# Varying a minibinder against EPIC3

The target was EPIC3, a cystatin-like cysteine protease inhibitor from Phytophthora.

Target sequence: MAFTRSIALFAGLALAASSAQEATILGGYTQKNATSDDIELLTQATSSANMYNKNVDTRICLIAIENLETQTVAGTNYKFQVAGCPVETDDELGACDDRNCDYSSYNIVIFSQPWSDTIEVTSITPAEYQG

Starting minibinder: NFLFLLENDPKVHKYFGNAFQYVLGDNKTAIEEFVKENKDLLEKAVKLLYSDSEEDKKELKKLKKKMIKKLQKIRKKLKKQ

Co-folded model of the target and the binder:
């Protein structure tokens, strides 16, 4: 009898904890088709070095978007997969235009929080594609 | 018809649509001209997109690089206007 009552109490507590645990997890990345607004965000964020987190040292120019995913996190993380090329100076950021380069794929993560006017490039890393 | 697939097939849209959107935007005439001028390349790429073969996946990557080069040349033209 005591073990049965103890089990019911644990089951009640476990259910409450399970509900709280589910409420604390935000979703993962969701596939999205890029819109004109998404392209403006990408262009704005990547064309100016002052929007880069200080820990992001990678500098590329952009040729094309290969994929876009978004994640909700008290704002939005945008994960753009792009075709791009390394550049040496911040003046070369933005579109690659006249540059004839041997491009690679990169993942660019941009955090956007419109109510605080926040746009930040938080990560630029090589994509896992074999080239 | 590649334009029909681009608008209606999620796999084709994912693979090509974002690149077209970035370079050409909503310019339907430019998109139609690109598709017309590169019909054989794009039709081959769509066939490869649905293959599970590793050889076809490698060929698809080559065609994608060729498409990106052609899109870059069009961007140069549009900037000179």
């Amino acid at each position: 009898m005591a073990f049965t009552r103890s089990i019911a109490l644990f089951a009640g507590l476990a259910l409450a904890a399970s509900s709280a645990q589910e409420a604390t997890i935000l979703g993962g990345y969701t596939q999205k088709n890029a819109t004109s607004d998404d392209i403006e965000l990408l262009t704005q964020a990547t064309s100016s070095a002052n929007m880069y987190n200080k820990n992001v040292d990678t500098r590329i120019c952009l040729i094309a978007i290969e994929n876009l995913e978004t994640q909700t996190v008290a704002g939005t993380n945008y994960k753009f997969q792009v075709a791009g090329c390394p550049v040496e100076t911040d003046d070369e950021l933005g579109a690659c235009d006249d540059r004839n380069c041997d491009y690679s794929s990169y993942n660019i993560v941009i955090f956007s929080q419109p109510w605080s006017d926040t746009i930040e490039v938080t990560s630029i890393t090589p994509a896992e594609y074999q080239g | 018809n590649f334009l029909f697939l681009l608008e209606n097939d999620p796999k084709v849209h994912k693979y090509f649509g974002n690149a077209f959107q970035y370079v050409l935007g909503d310019n339907k005439t430019a998109i139609e001209e690109f598709v017309k001028e590169n019909k054989d390349l794009l039709e081959k790429a769509v066939k490869l997109l649905y293959s599970d073969s590793e050889e076809d996946k490698k060929e698809l990557k080559k065609l994608k690089k060729k498409m990106i080069k052609k899109l870059q040349k069009i961007r140069k033209k549009l900037k000179k206007q």

All structures and binding changes here were computed predictions, not measurements.

## Lys65 to Arg

The first variant replaced Lys65, in the binder's fourth helix. The starting design, our first incumbent, had no reliable placement on the target, so no contacts could be assigned. The replacement was predicted to preserve affinity. The placement remained uncertain, and Lys65 stayed.

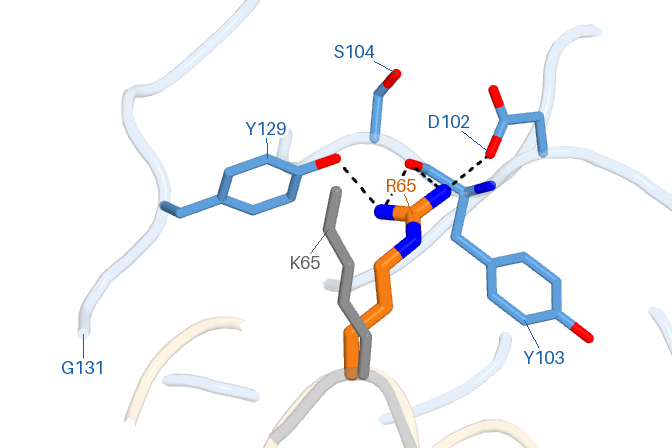
Binder Lys65 to Arg, with the old side chain gray, the new one orange, and target residues including Asp102 and Tyr103 blue. In every panel, a dashed line is a polar contact in that particular model; the text goes by what most predictions agree on, which may be fewer bonds.

## Ala19 to Asn and Tyr22 to Asn

Both binder residues lay in the second helix, without assignable contacts. The modelled interaction lost strength against the incumbent, and the pair was dropped. With neither design convincingly docked, contacts could not explain why.

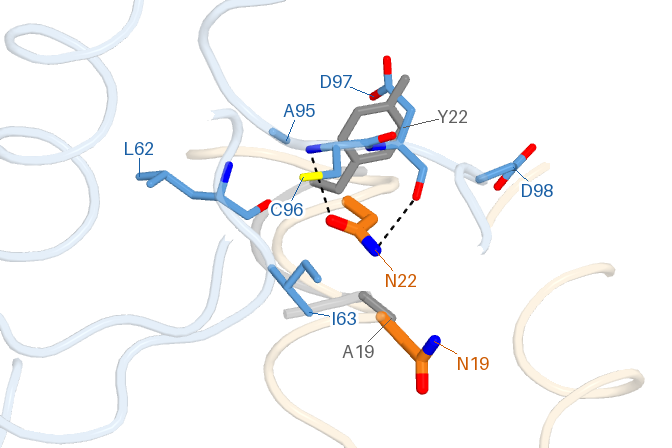
Ala19 to Asn and Tyr22 to Asn, with the old binder laid onto the new pose near target Leu62, Ile63 and Asp97.

## Lys76 to Arg

Binder Lys76, in the fourth helix, also lacked a known partner. The variant was expected to bind about as well as the incumbent. It too found no dependable pose and was not kept.

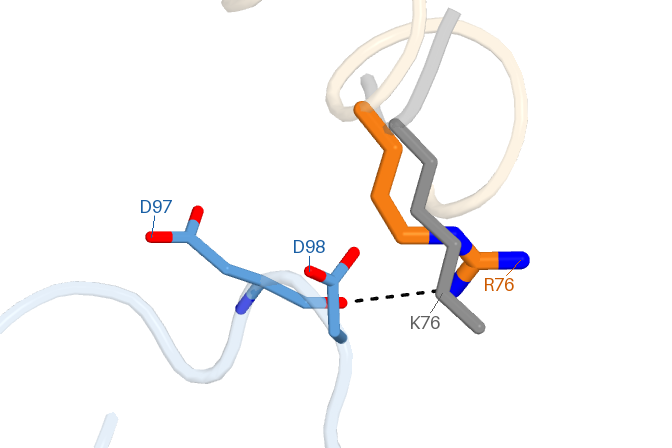
Lys76 to Arg, with target Asp97 and Asp98.

## Val23 to Asn

Binder Val23 sat in the second helix, its contacts likewise undefined. The predicted verdict on Asn was stabilizing for binding, and this variant became the incumbent. A credible pose appeared, with Asn23 hydrogen-bonded to the backbone of Ile63 in a target strand. An amide can pair with exposed backbone as valine's hydrocarbon side chain cannot, which may have anchored the helix.

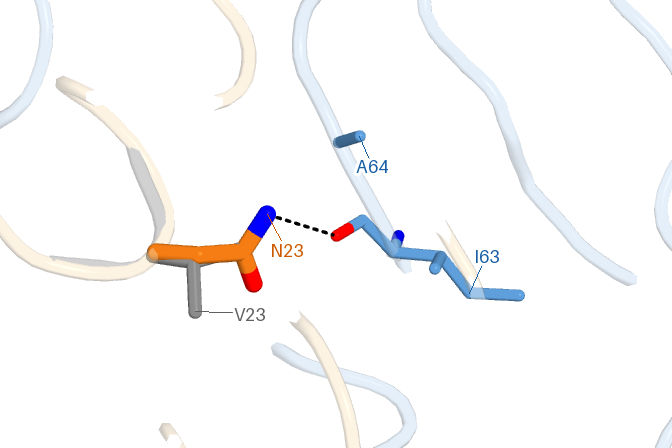
Val23 to Asn, with target Ile63 and Ala64.

## Gln21 to His and Lys65 to Met

Binder Gln21 rested against Ile39 in a target helix, and binder Lys65 against Tyr103 in a target loop. Together the replacements brought a large predicted loss and were discarded. The pose became unreliable. A ring may have fitted poorly at position 21, or the charge at 65 may have mattered; this variant could not separate the two.

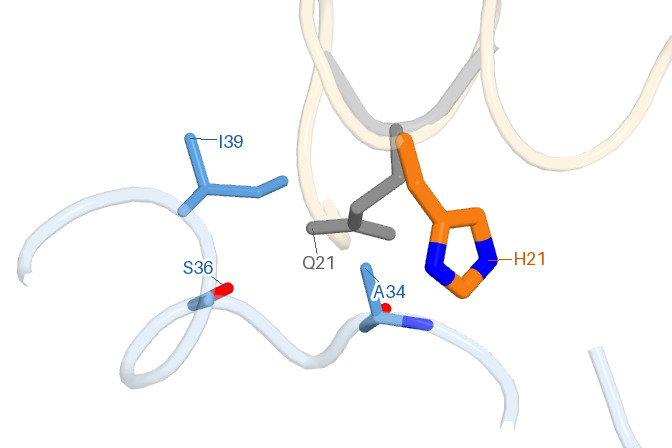
Gln21 to His, with target Ala34, Ser36 and Ile39.

## Tyr22 to Leu and Gln72 to Arg

Binder Tyr22 lay against target Ile39, Ile63, Ala64 and Ile65, while Gln72, in the fourth helix, also touched target Ile63. After both replacements, the binder was predicted to bind far more loosely, and the incumbent stood. No trustworthy pose survived. Leucine might cover this hydrophobic patch less fully than tyrosine, but the longer, charged Arg72 could equally have been responsible.

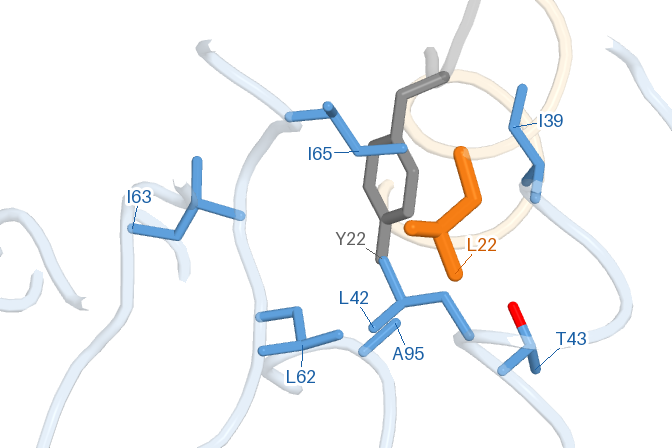
Tyr22 to Leu, with target residues including Ile39, Ile63 and Ile65.

## Gln21 to Tyr

This variant changed only binder Gln21, the neighbor of target Ile39. It was predicted to lower affinity sharply and was rejected. The docking was again uncertain. Taken with the histidine variant, this suggested that a rigid ring suited the space less well than flexible glutamine.

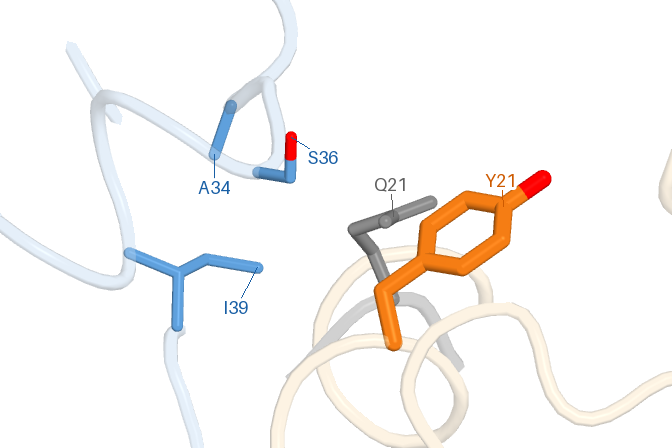
Gln21 to Tyr, with target Ala34, Ser36 and Ile39.

## Arg75 to Glu

Binder Arg75, in the fourth helix, formed a salt bridge with Asp97 in a target loop. With Glu, the computed interaction lost much of its strength, so Arg75 stayed. The variant had no settled pose, probably because reversing the charge turned attraction into repulsion.

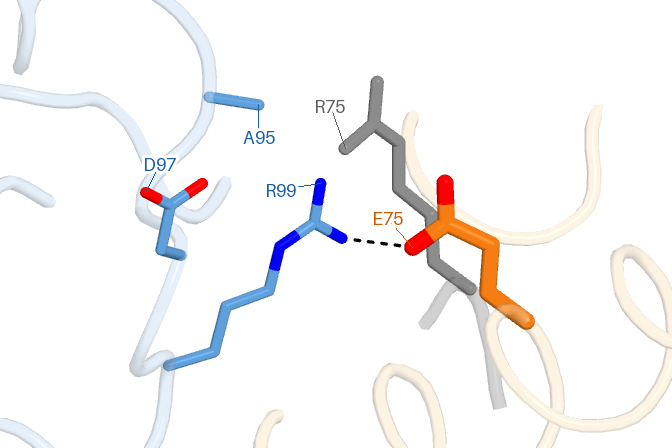
Arg75 to Glu, with target Ala95, Asp97 and Arg99.

## Gln72 to Glu

Binder Gln72, which touched target Ile63, was exchanged for an acid of almost identical shape. The variant was expected to bind far less avidly than the incumbent and was set aside. It could not be placed reliably. A charge may have been costly beside hydrophobic Ile63, a reading also compatible with the earlier Arg72 variant.

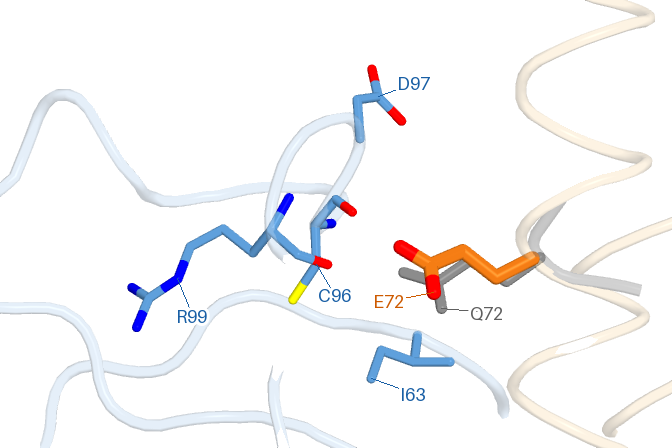
Gln72 to Glu, with target Ile63, Cys96, Asp97 and Arg99.

## Lys65 to Arg, with Asn23 present

In the incumbent, binder Lys65 leaned on target Tyr103. Arg was computed to stabilize binding and was carried forward. It retained that contact, hydrogen-bonded to the backbone of Tyr103 and formed a salt bridge with target Asp102. Its broad guanidinium group apparently reached both partners. The same replacement had been neutral earlier, perhaps because there was then no settled pose to reinforce.

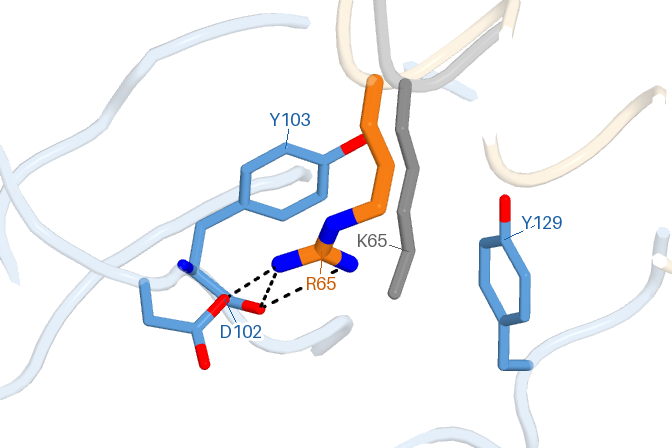
Lys65 to Arg, with target Asp102, Tyr103 and Tyr129.

## Arg75 to Glu, with Arg65 present

Binder Arg75 still paired with target Asp97 when the charge reversal was repeated. The prediction was a large loss, and the incumbent remained. The pose again became uncertain, suggesting that the added contacts of Arg65 could not offset two acids facing each other.

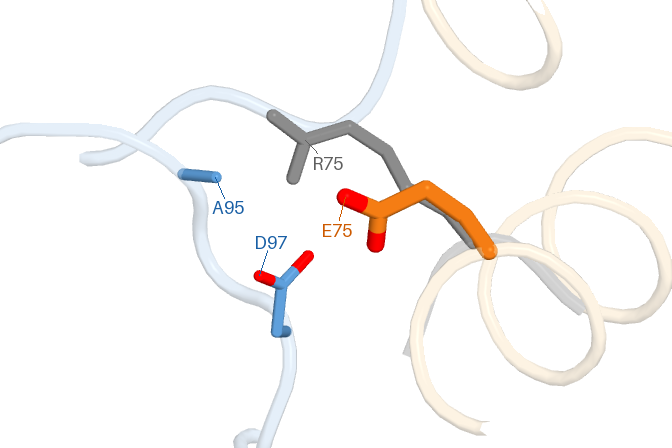
Arg75 to Glu, with the variant laid onto the earlier design's pose beside target Ala95 and Asp97.

## Ala19 to Ile

Binder Ala19 made a backbone-to-backbone hydrogen bond with target Ile65. After the replacement, the binder was predicted to bind about as before, and Ala19 was retained. Ile19 preserved the bond, which needed no side-chain atoms. Elsewhere, binder Lys64 gained a salt bridge with target Glu66 while binder Lys61 lost touch with target Tyr129, changes that may have balanced.

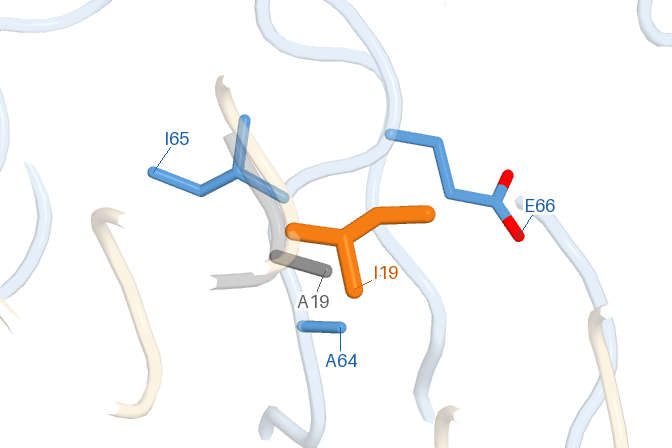
Ala19 to Ile, with target Ala64, Ile65 and Glu66.

## Lys58 to Tyr

Binder Lys58, in the fourth helix, had no persistent contact with the target. Tyr was predicted to leave affinity about the same and was not adopted. It found no partner either, so the position probably lay outside the interface.

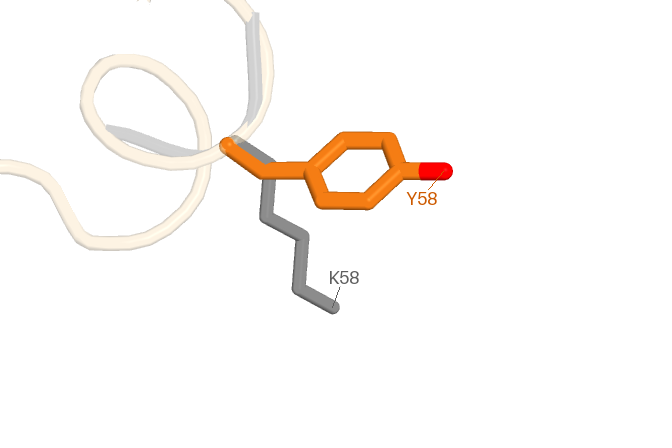
Lys58 to Tyr, with the old binder laid onto the new pose and no target residue close enough to draw.

## Ala19 to Val

This variant returned to binder Ala19 and its backbone bond with target Ile65. The modelled interaction was far weaker than the incumbent's, and Val was rejected. No dependable pose remained. The contacts did not explain this: isoleucine, larger and also beta-branched, had been tolerated.

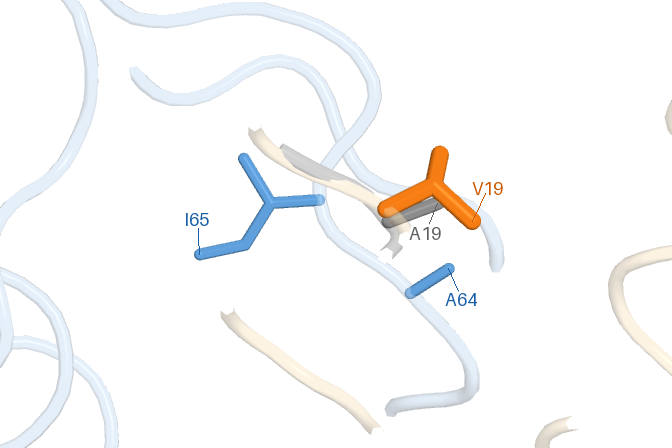
Ala19 to Val, with target Ala64 and Ile65.

## Lys76 to Arg, with Asn23 and Arg65 present

Binder Lys76 now formed a salt bridge with target Asp98. The Arg variant was expected to bind more avidly and became the incumbent. Arg76 gave up that bridge but lay against target Asp97, hydrogen-bonding to the backbones of Asp97 and Arg99 and to Asn100. Arginine's multiple donors probably suited this loop, an advantage that had not shown in the undocked starting design.

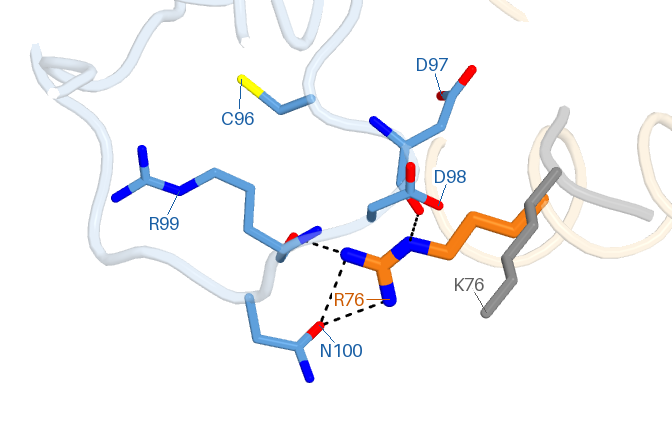
Lys76 to Arg, with the target stretch from Cys96 to Asn100.

## His13 to Gln and Tyr15 to His

In the binder's second helix, His13 hydrogen-bonded to and rested on target Asn33, while Tyr15 only grazed target Tyr129. The pair was predicted to stabilize binding and was kept. Gln13 held the hydrogen bond without the packing, and His15 had no lasting target contact. These contacts did not explain the gain, and neither replacement could be credited alone.

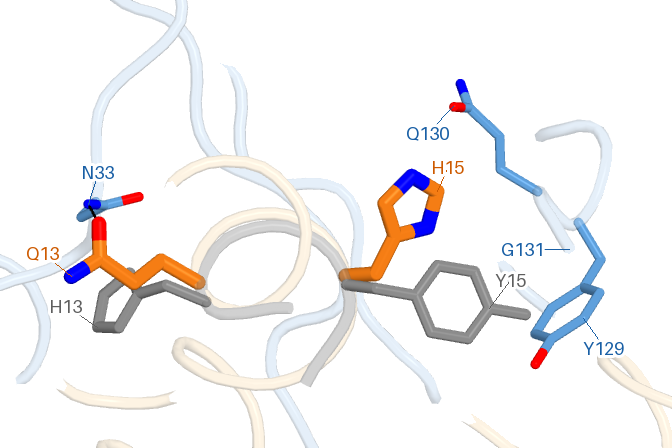
His13 to Gln and Tyr15 to His, with target Asn33, Tyr129, Gln130 and Gly131.

## The resulting design

The best design carried His13 to Gln, Tyr15 to His, Val23 to Asn, Lys65 to Arg and Lys76 to Arg. It was predicted to bind far better than the start, with a confidently modelled interface.

Final sequence: NFLFLLENDPKVQKHFGNAFQYNLGDNKTAIEEFVKENKDLLEKAVKLLYSDSEEDKKELKKLKRKMIKKLQKIRRKLKKQ

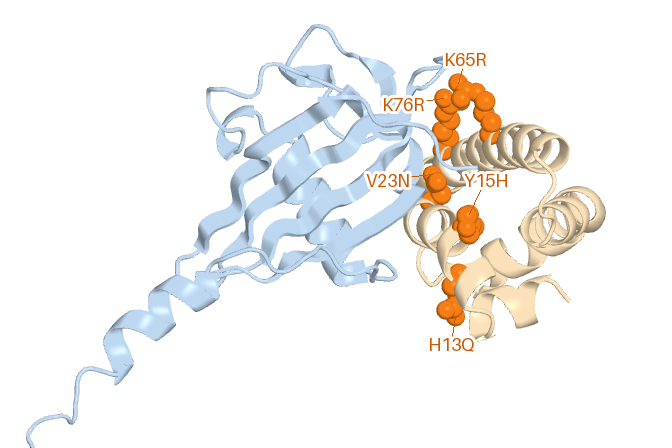
The whole final complex, with the target pale blue, the binder pale orange and side chains that differ from the start as orange spheres.

## What EPIC3 wants from a binder

Along the target strand from Ile63 to Ile65, the predictions favored backbone hydrogen bonds beside hydrophobic packing. The binder's second helix supplied these through an amide at 23, the backbone at 19 and tyrosine at 22, although Tyr22 was never changed alone. Binder Gln21 covered target Ile39, while Gln13 and Asn18 hydrogen-bonded to target Asn33 and the Ala34 backbone.

At the target's acidic loop, spanning Asp97 to Tyr103, they favored positive charges and hydrogen-bond donors from the fourth helix, notably arginine at 65, 75 and 76. Binder Lys79 also paired with target Asp97, Ile68 and Lys69 lay against target Tyr103, and neutral Gln72 linked target Ile63 to the Cys96 backbone.

The predictions argued against glutamate at binder position 72 or 75, tyrosine and possibly other rings at 21, and valine at 19. They favored arginine over lysine at 65 and 76 only once the binder had a defined pose.